Engineer: The target is an HPt domain-containing protein from Alphaproteobacteria: MAFEEYKAEISLLLSQISGDPGNAHEIQMRLHTLFGTMRAEGLPVPEDLKTLEAELEESFGPAAPKT

The starting nanobody, numbered sequentially along its chain, is: QVQLVESGGGLVQPGGSLRLSCAASGSISSILDMGWYRQAPGEQRESVASMSVFGVEIYADSVKGRFTISRDNAKNTVALQMNSLKPEDTAVYYCHALLPEGRRFVVYWGQGTQVTVSS

Where does it sit?

Analyst: Against the target's helices, where its Phe54 meets Ile10, Leu49 and Leu52, and its Phe105 meets Ile17, Leu31 and Leu56. All structures and binding effects here are computed, with no experimental measurements behind them.

Engineer: Could F54N, in CDR2, give the binder a tighter hold?

Analyst: No, the predicted hold is looser. Phe54 packs against the target's Lys7, Ile10, Asp48, Leu49 and Leu52. Asparagine keeps only Lys7 and Leu49, and is probably too small and polar for this largely greasy patch.

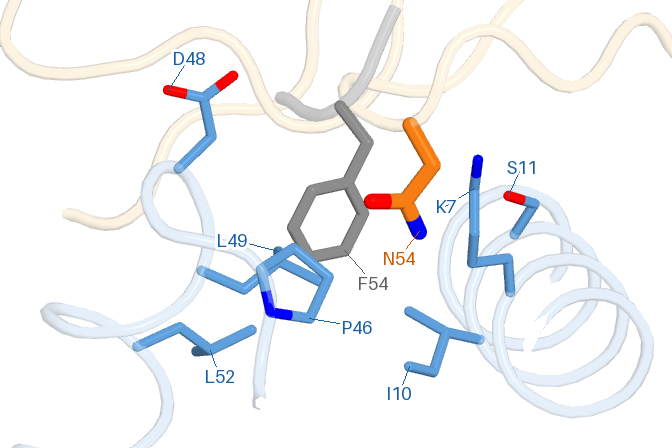
F54N near the target's Lys7, Ile10, Leu49 and Leu52, with the old side chain gray, the new one orange and target residues blue. Each close-up shows one of several predicted models, with close polar atoms joined by dashes; the text follows the consensus of the predictions, so the two can differ.

Engineer: Up, down or flat: how does F105Y, in CDR3, affect binding?

Analyst: Up, in the predictions. The ring keeps the target's Ile17, Gln28 and Leu56, trading Leu31 and Ser59 for Ala24 and Phe60. Tyrosine plausibly suits a greasy site with a polar edge. This becomes the parent sequence.

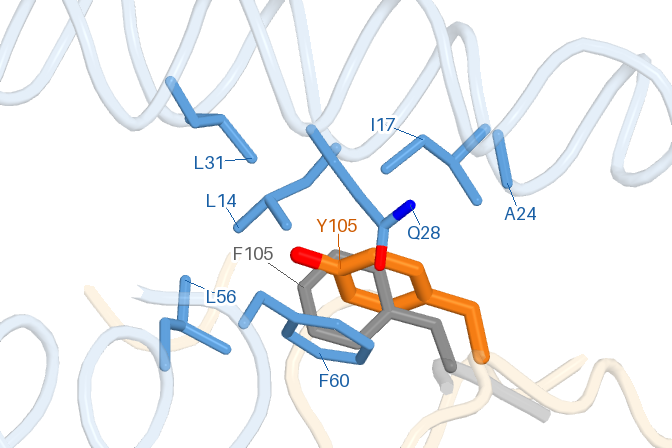
F105Y among the target's Ile17, Ala24, Gln28 and Phe60.

Engineer: State how L32K, in CDR1, alters the interaction.

Analyst: The modelled interaction is greatly diminished. Lysine keeps leucine's contact with the target's Leu14 and adds Leu52, but the binder's Ser30 and Asp33 lose hydrogen bonds to Glu55 and Ser18. An unpaired charge among leucines may be costly.

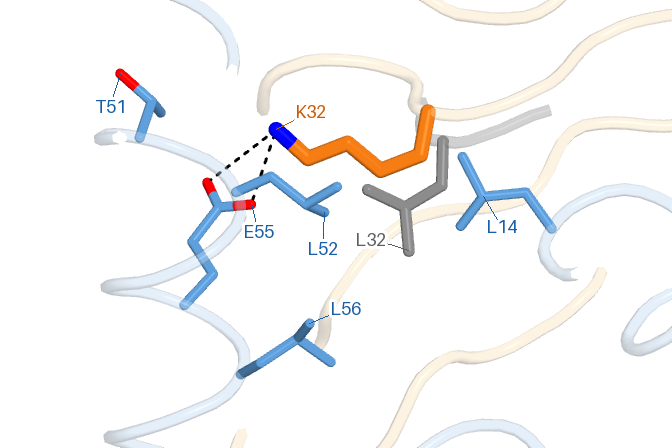
L32K beside the target's Leu14, Leu52 and Glu55.

Engineer: I need a binder at least as good as the parent sequence. Does S52N, in CDR2, clear that bar?

Analyst: No, it is predicted to fall far short. Asparagine still hydrogen-bonds to the target's Ser11 but loses serine's packing there, and the pose shifts. The larger side chain probably fits poorly.

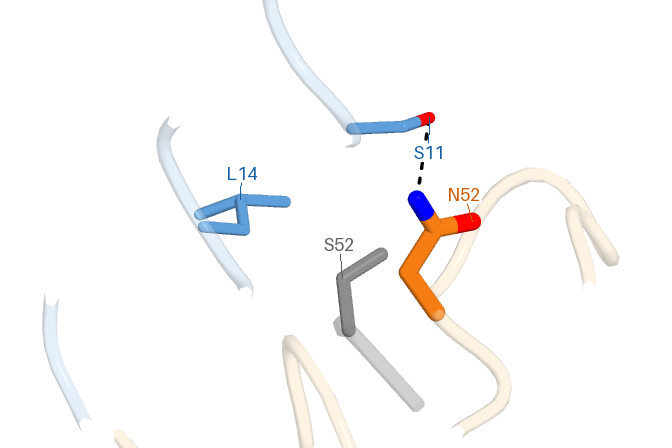
S52N beside the target's Ser11 and Leu14.

Engineer: How would P100L, in CDR3, change the interaction?

Analyst: It would be expected to strengthen it. Proline only grazes the target's Glu55, whereas leucine packs against Glu55, Ser59 and Phe60, apparently covering unused surface. Leu100 joins the parent sequence.

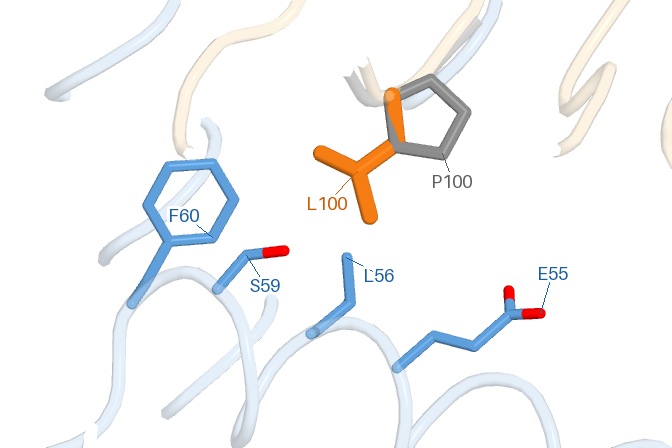
P100L facing the target's Glu55, Ser59 and Phe60.

Engineer: Could F54L tighten the hold?

Analyst: No, the computed hold loosens. Leucine touches the same target residues as phenylalanine, so local contacts don't explain it. Farther away, the binder's Leu100 loses Glu55 and Phe60. Perhaps the ring seats the whole nanobody better.

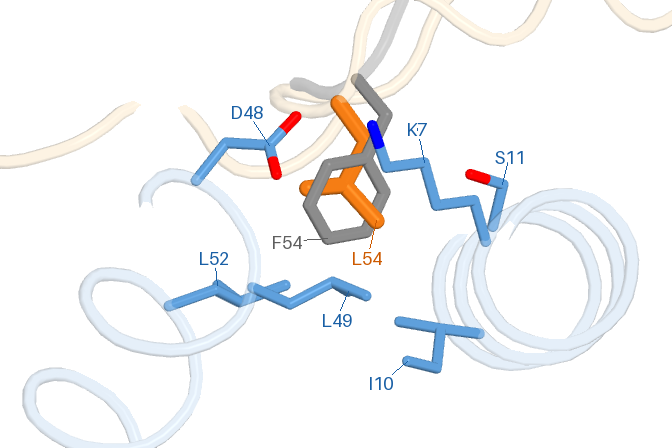
F54L among the target's Ile10, Leu49 and Leu52.

Engineer: Up, down or flat for D33S, in CDR1?

Analyst: Sharply down, as modelled. Aspartate hydrogen-bonds to the target's Ser18, while serine merely brushes Ser15, and the binder's Tyr105 loses a hydrogen bond to Gln28. Serine may be too small to engage this helix.

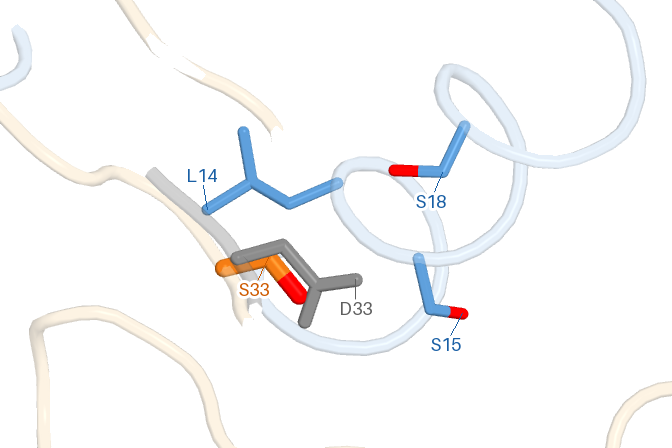
D33S near the target's Ser15 and Ser18.

Engineer: State how V56Q, in CDR2, alters the interaction.

Analyst: It leaves the predicted interaction about the same. Glutamine keeps valine's contacts with the target's Lys7 and Ser11, adding Ala8 and a hydrogen bond to Glu4. That bond may merely replace one to water. Val56 stays.

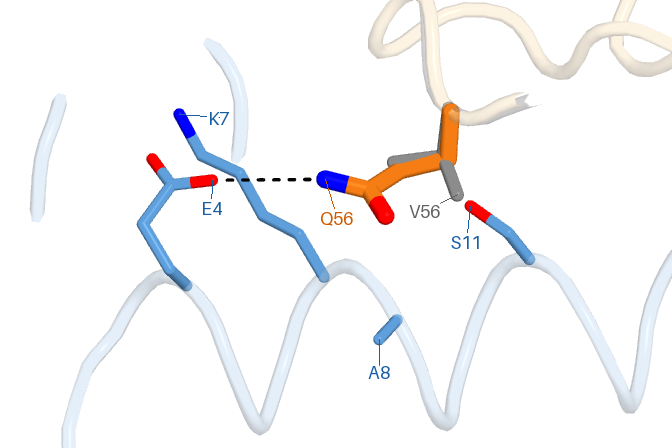
V56Q near the target's Glu4, Lys7, Ala8 and Ser11.

Engineer: Does F54L with Y105F match the parent sequence?

Analyst: No, it falls short in the predictions. Leu54 again keeps the ring's partners, while Phe105 loses the target's Phe60 and the hydrogen bond to Gln28. F54L is unfavorable alone, so the share due to Y105F is unclear.

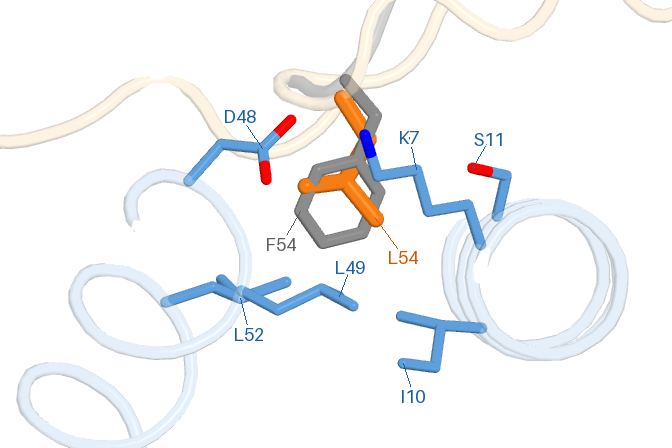
F54L beside the target's Lys7, Ile10 and Leu52.

Engineer: How would V56M change the interaction?

Analyst: It likely wouldn't, by the predictions. Methionine adds the target's Ala8 to Lys7 and Ser11. With polar and greasy replacements faring alike, this position seems tolerant, and the parent sequence keeps valine.

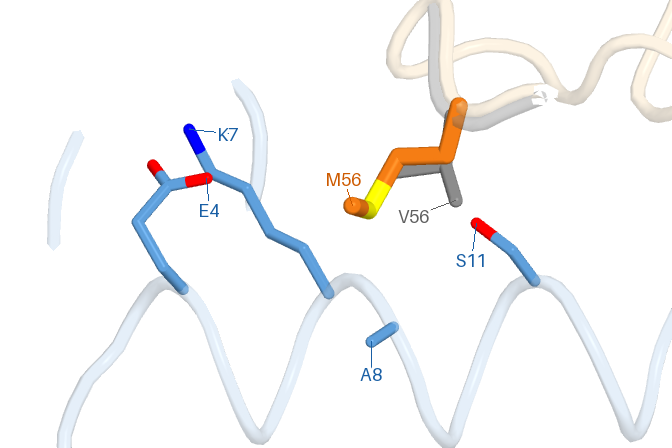
V56M near the target's Lys7, Ala8 and Ser11.

Engineer: Could L100G give a tighter hold?

Analyst: No, a much looser one is predicted. Packing against the target's Glu55, Ser59 and Phe60 disappears, leaving a faint touch on Leu52. Glycine offers no side chain and may also slacken the loop.

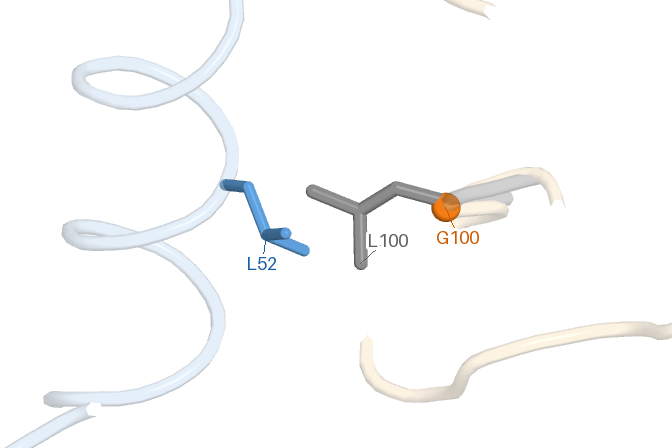
L100G near the target's Leu52, with the old binder laid onto the new pose.

Engineer: Up, down or flat for R103G with Y105F, both in CDR3?

Analyst: Down, as computed. The binder's residue 103 hardly touches the target either way. Phe105 keeps tyrosine's packing but cannot hydrogen-bond to Gln28, and the binder's Gly102 loses its backbone bond to Ser59. Either substitution could be responsible.

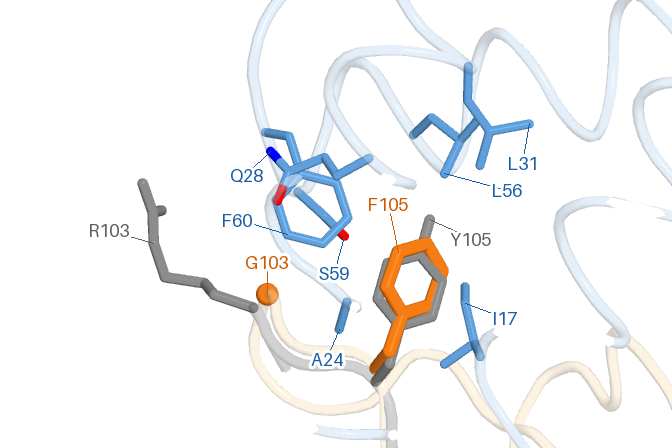
Y105F and R103G near the target's Ile17, Gln28, Ser59 and Phe60.

Engineer: State how L32K with D33E alters the interaction.

Analyst: The predicted interaction is enhanced. Lys32 packs against the target's Leu14 and Leu52 and now forms a salt bridge with Glu55, which loses its bond to the binder's Ser30. Glu33 keeps aspartate's hydrogen bond to Ser18 and adds packing on Ser15. L32K alone fares badly, so the longer glutamate may let lysine find its partner, though D33E is not tested alone. Both enter the parent sequence.

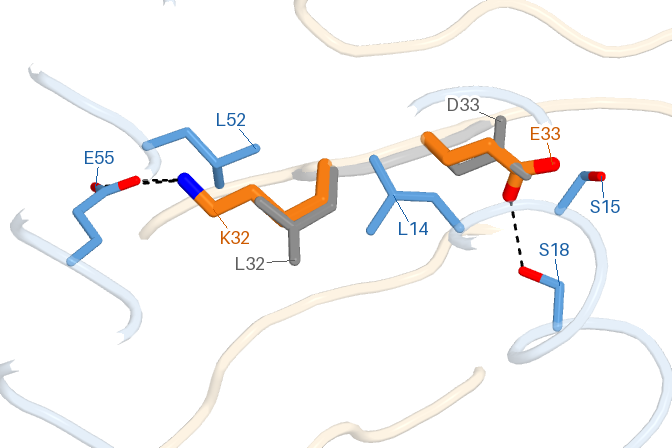
L32K and D33E facing the target's Leu14, Ser15, Ser18 and Glu55.

Engineer: Does E33S at least equal that new parent sequence?

Analyst: No, it is predicted to fall well short. Serine gives up the target's Ser15 and Ser18 and scarcely reaches Leu14, which the binder's Lys32 also loses. Again, it looks too small.

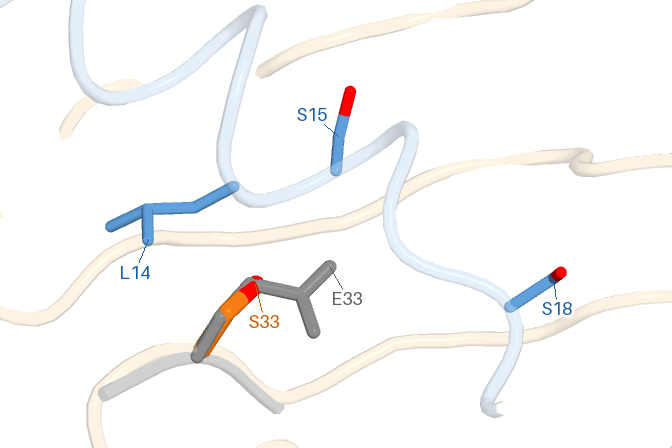
E33S near the target's Leu14, Ser15 and Ser18.

Engineer: How would R104L, in CDR3, change the interaction?

Analyst: It would weaken it greatly, in the model. Arginine only skims the target's Phe60, and leucine makes no lasting contact, so direct contacts explain little. The binder's Leu100 and Tyr105 both lose Phe60, suggesting that Arg104 supports the loop's shape.

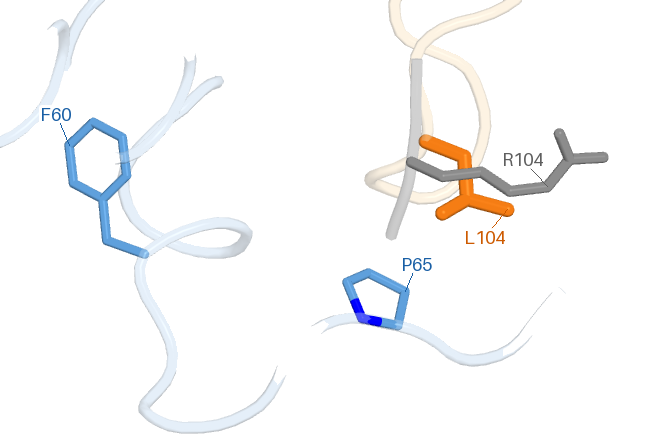
R104L near the target's Phe60 and Pro65.

Engineer: Could E33D with Y105F tighten the hold?

Analyst: No, the predicted hold is far looser. Asp33 barely reaches the target's Ser15 and Ser18. Phe105 gains Leu14, Leu31 and Leu56 but loses Phe60 and the Gln28 hydrogen bond. The effects can't be separated, though Lys32 beside Asp33 again fares poorly.

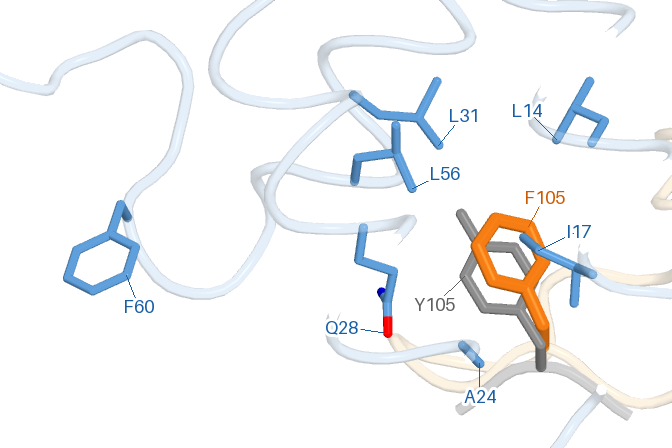
Y105F among the target's Leu14, Gln28, Leu31 and Phe60.

Engineer: Up, down or flat for S30L with E33V, both in CDR1?

Analyst: Roughly flat, as predicted. The binder's residue 30 has no stable target contact before or after. Val33 loses the hydrogen bond to the target's Ser18 but packs against Leu14 and Ser15, so packing may stand in for that bond. Neither substitution is kept.

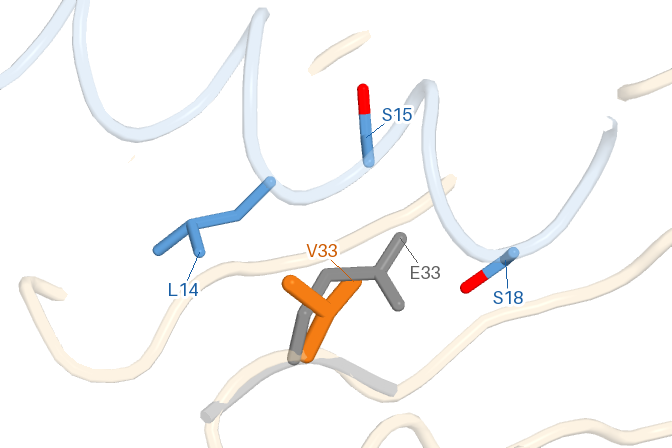
E33V beside the target's Leu14, Ser15 and Ser18.

Engineer: State how R103W with Y105V alters the interaction.

Analyst: The computed interaction is greatly diminished. Arg103 packs against the target's Ser59, which tryptophan only brushes. Val105 keeps Phe60 but loses Ile17 and Gln28. Losing the ring is a plausible cause, though neither substitution is isolated.

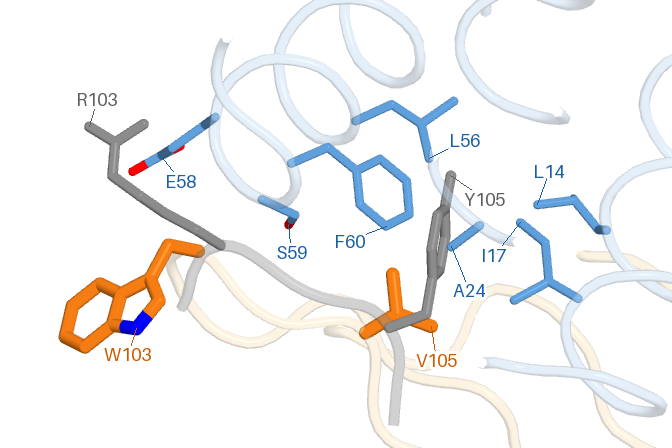
Y105V and R103W near the target's Ile17, Ser59 and Phe60.

Engineer: Which mutant is best overall?

Analyst: The one carrying L32K, D33E, P100L and F105Y, predicted to bind far better than the start, with a confidently modelled interface: QVQLVESGGGLVQPGGSLRLSCAASGSISSIKEMGWYRQAPGEQRESVASMSVFGVEIYADSVKGRFTISRDNAKNTVALQMNSLKPEDTAVYYCHALLLEGRRYVVYWGQGTQVTVSS

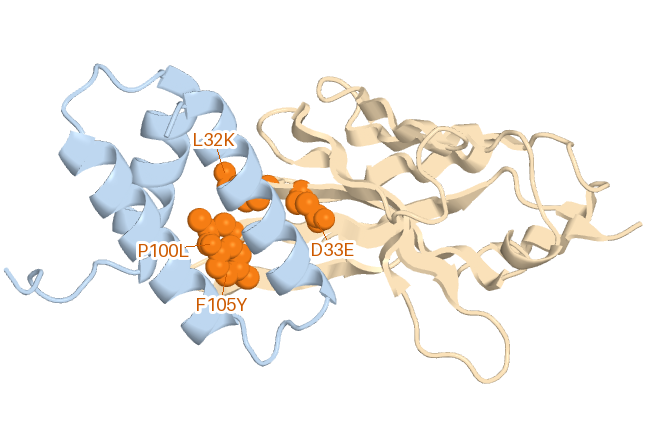
The final complex, with the target pale blue, the binder pale orange and side chains that differ from the start as orange spheres.

Engineer: What does this target want from a binder?

Analyst: The predictions favor large side chains on its greasy patches: the binder's Phe54 against Ile10, Leu49 and Leu52, Leu100 against Leu56 and Phe60, and Tyr105 against Ile17 and Phe60, with a hydrogen bond to Gln28. Between these, they favor the binder's Lys32 pairing with Glu55, accompanied by Glu33 reaching Ser15 and Ser18, although valine at 33 appears tolerable in the mutant with Leu30. They also favor keeping the binder's compact Ser52 against Ser11, and its Arg104 despite little direct contact, while position 56 is permissive. They disfavor shrinking the binder's residues 54, 100 or 105, putting serine at 33, or placing Lys32 beside Asp33.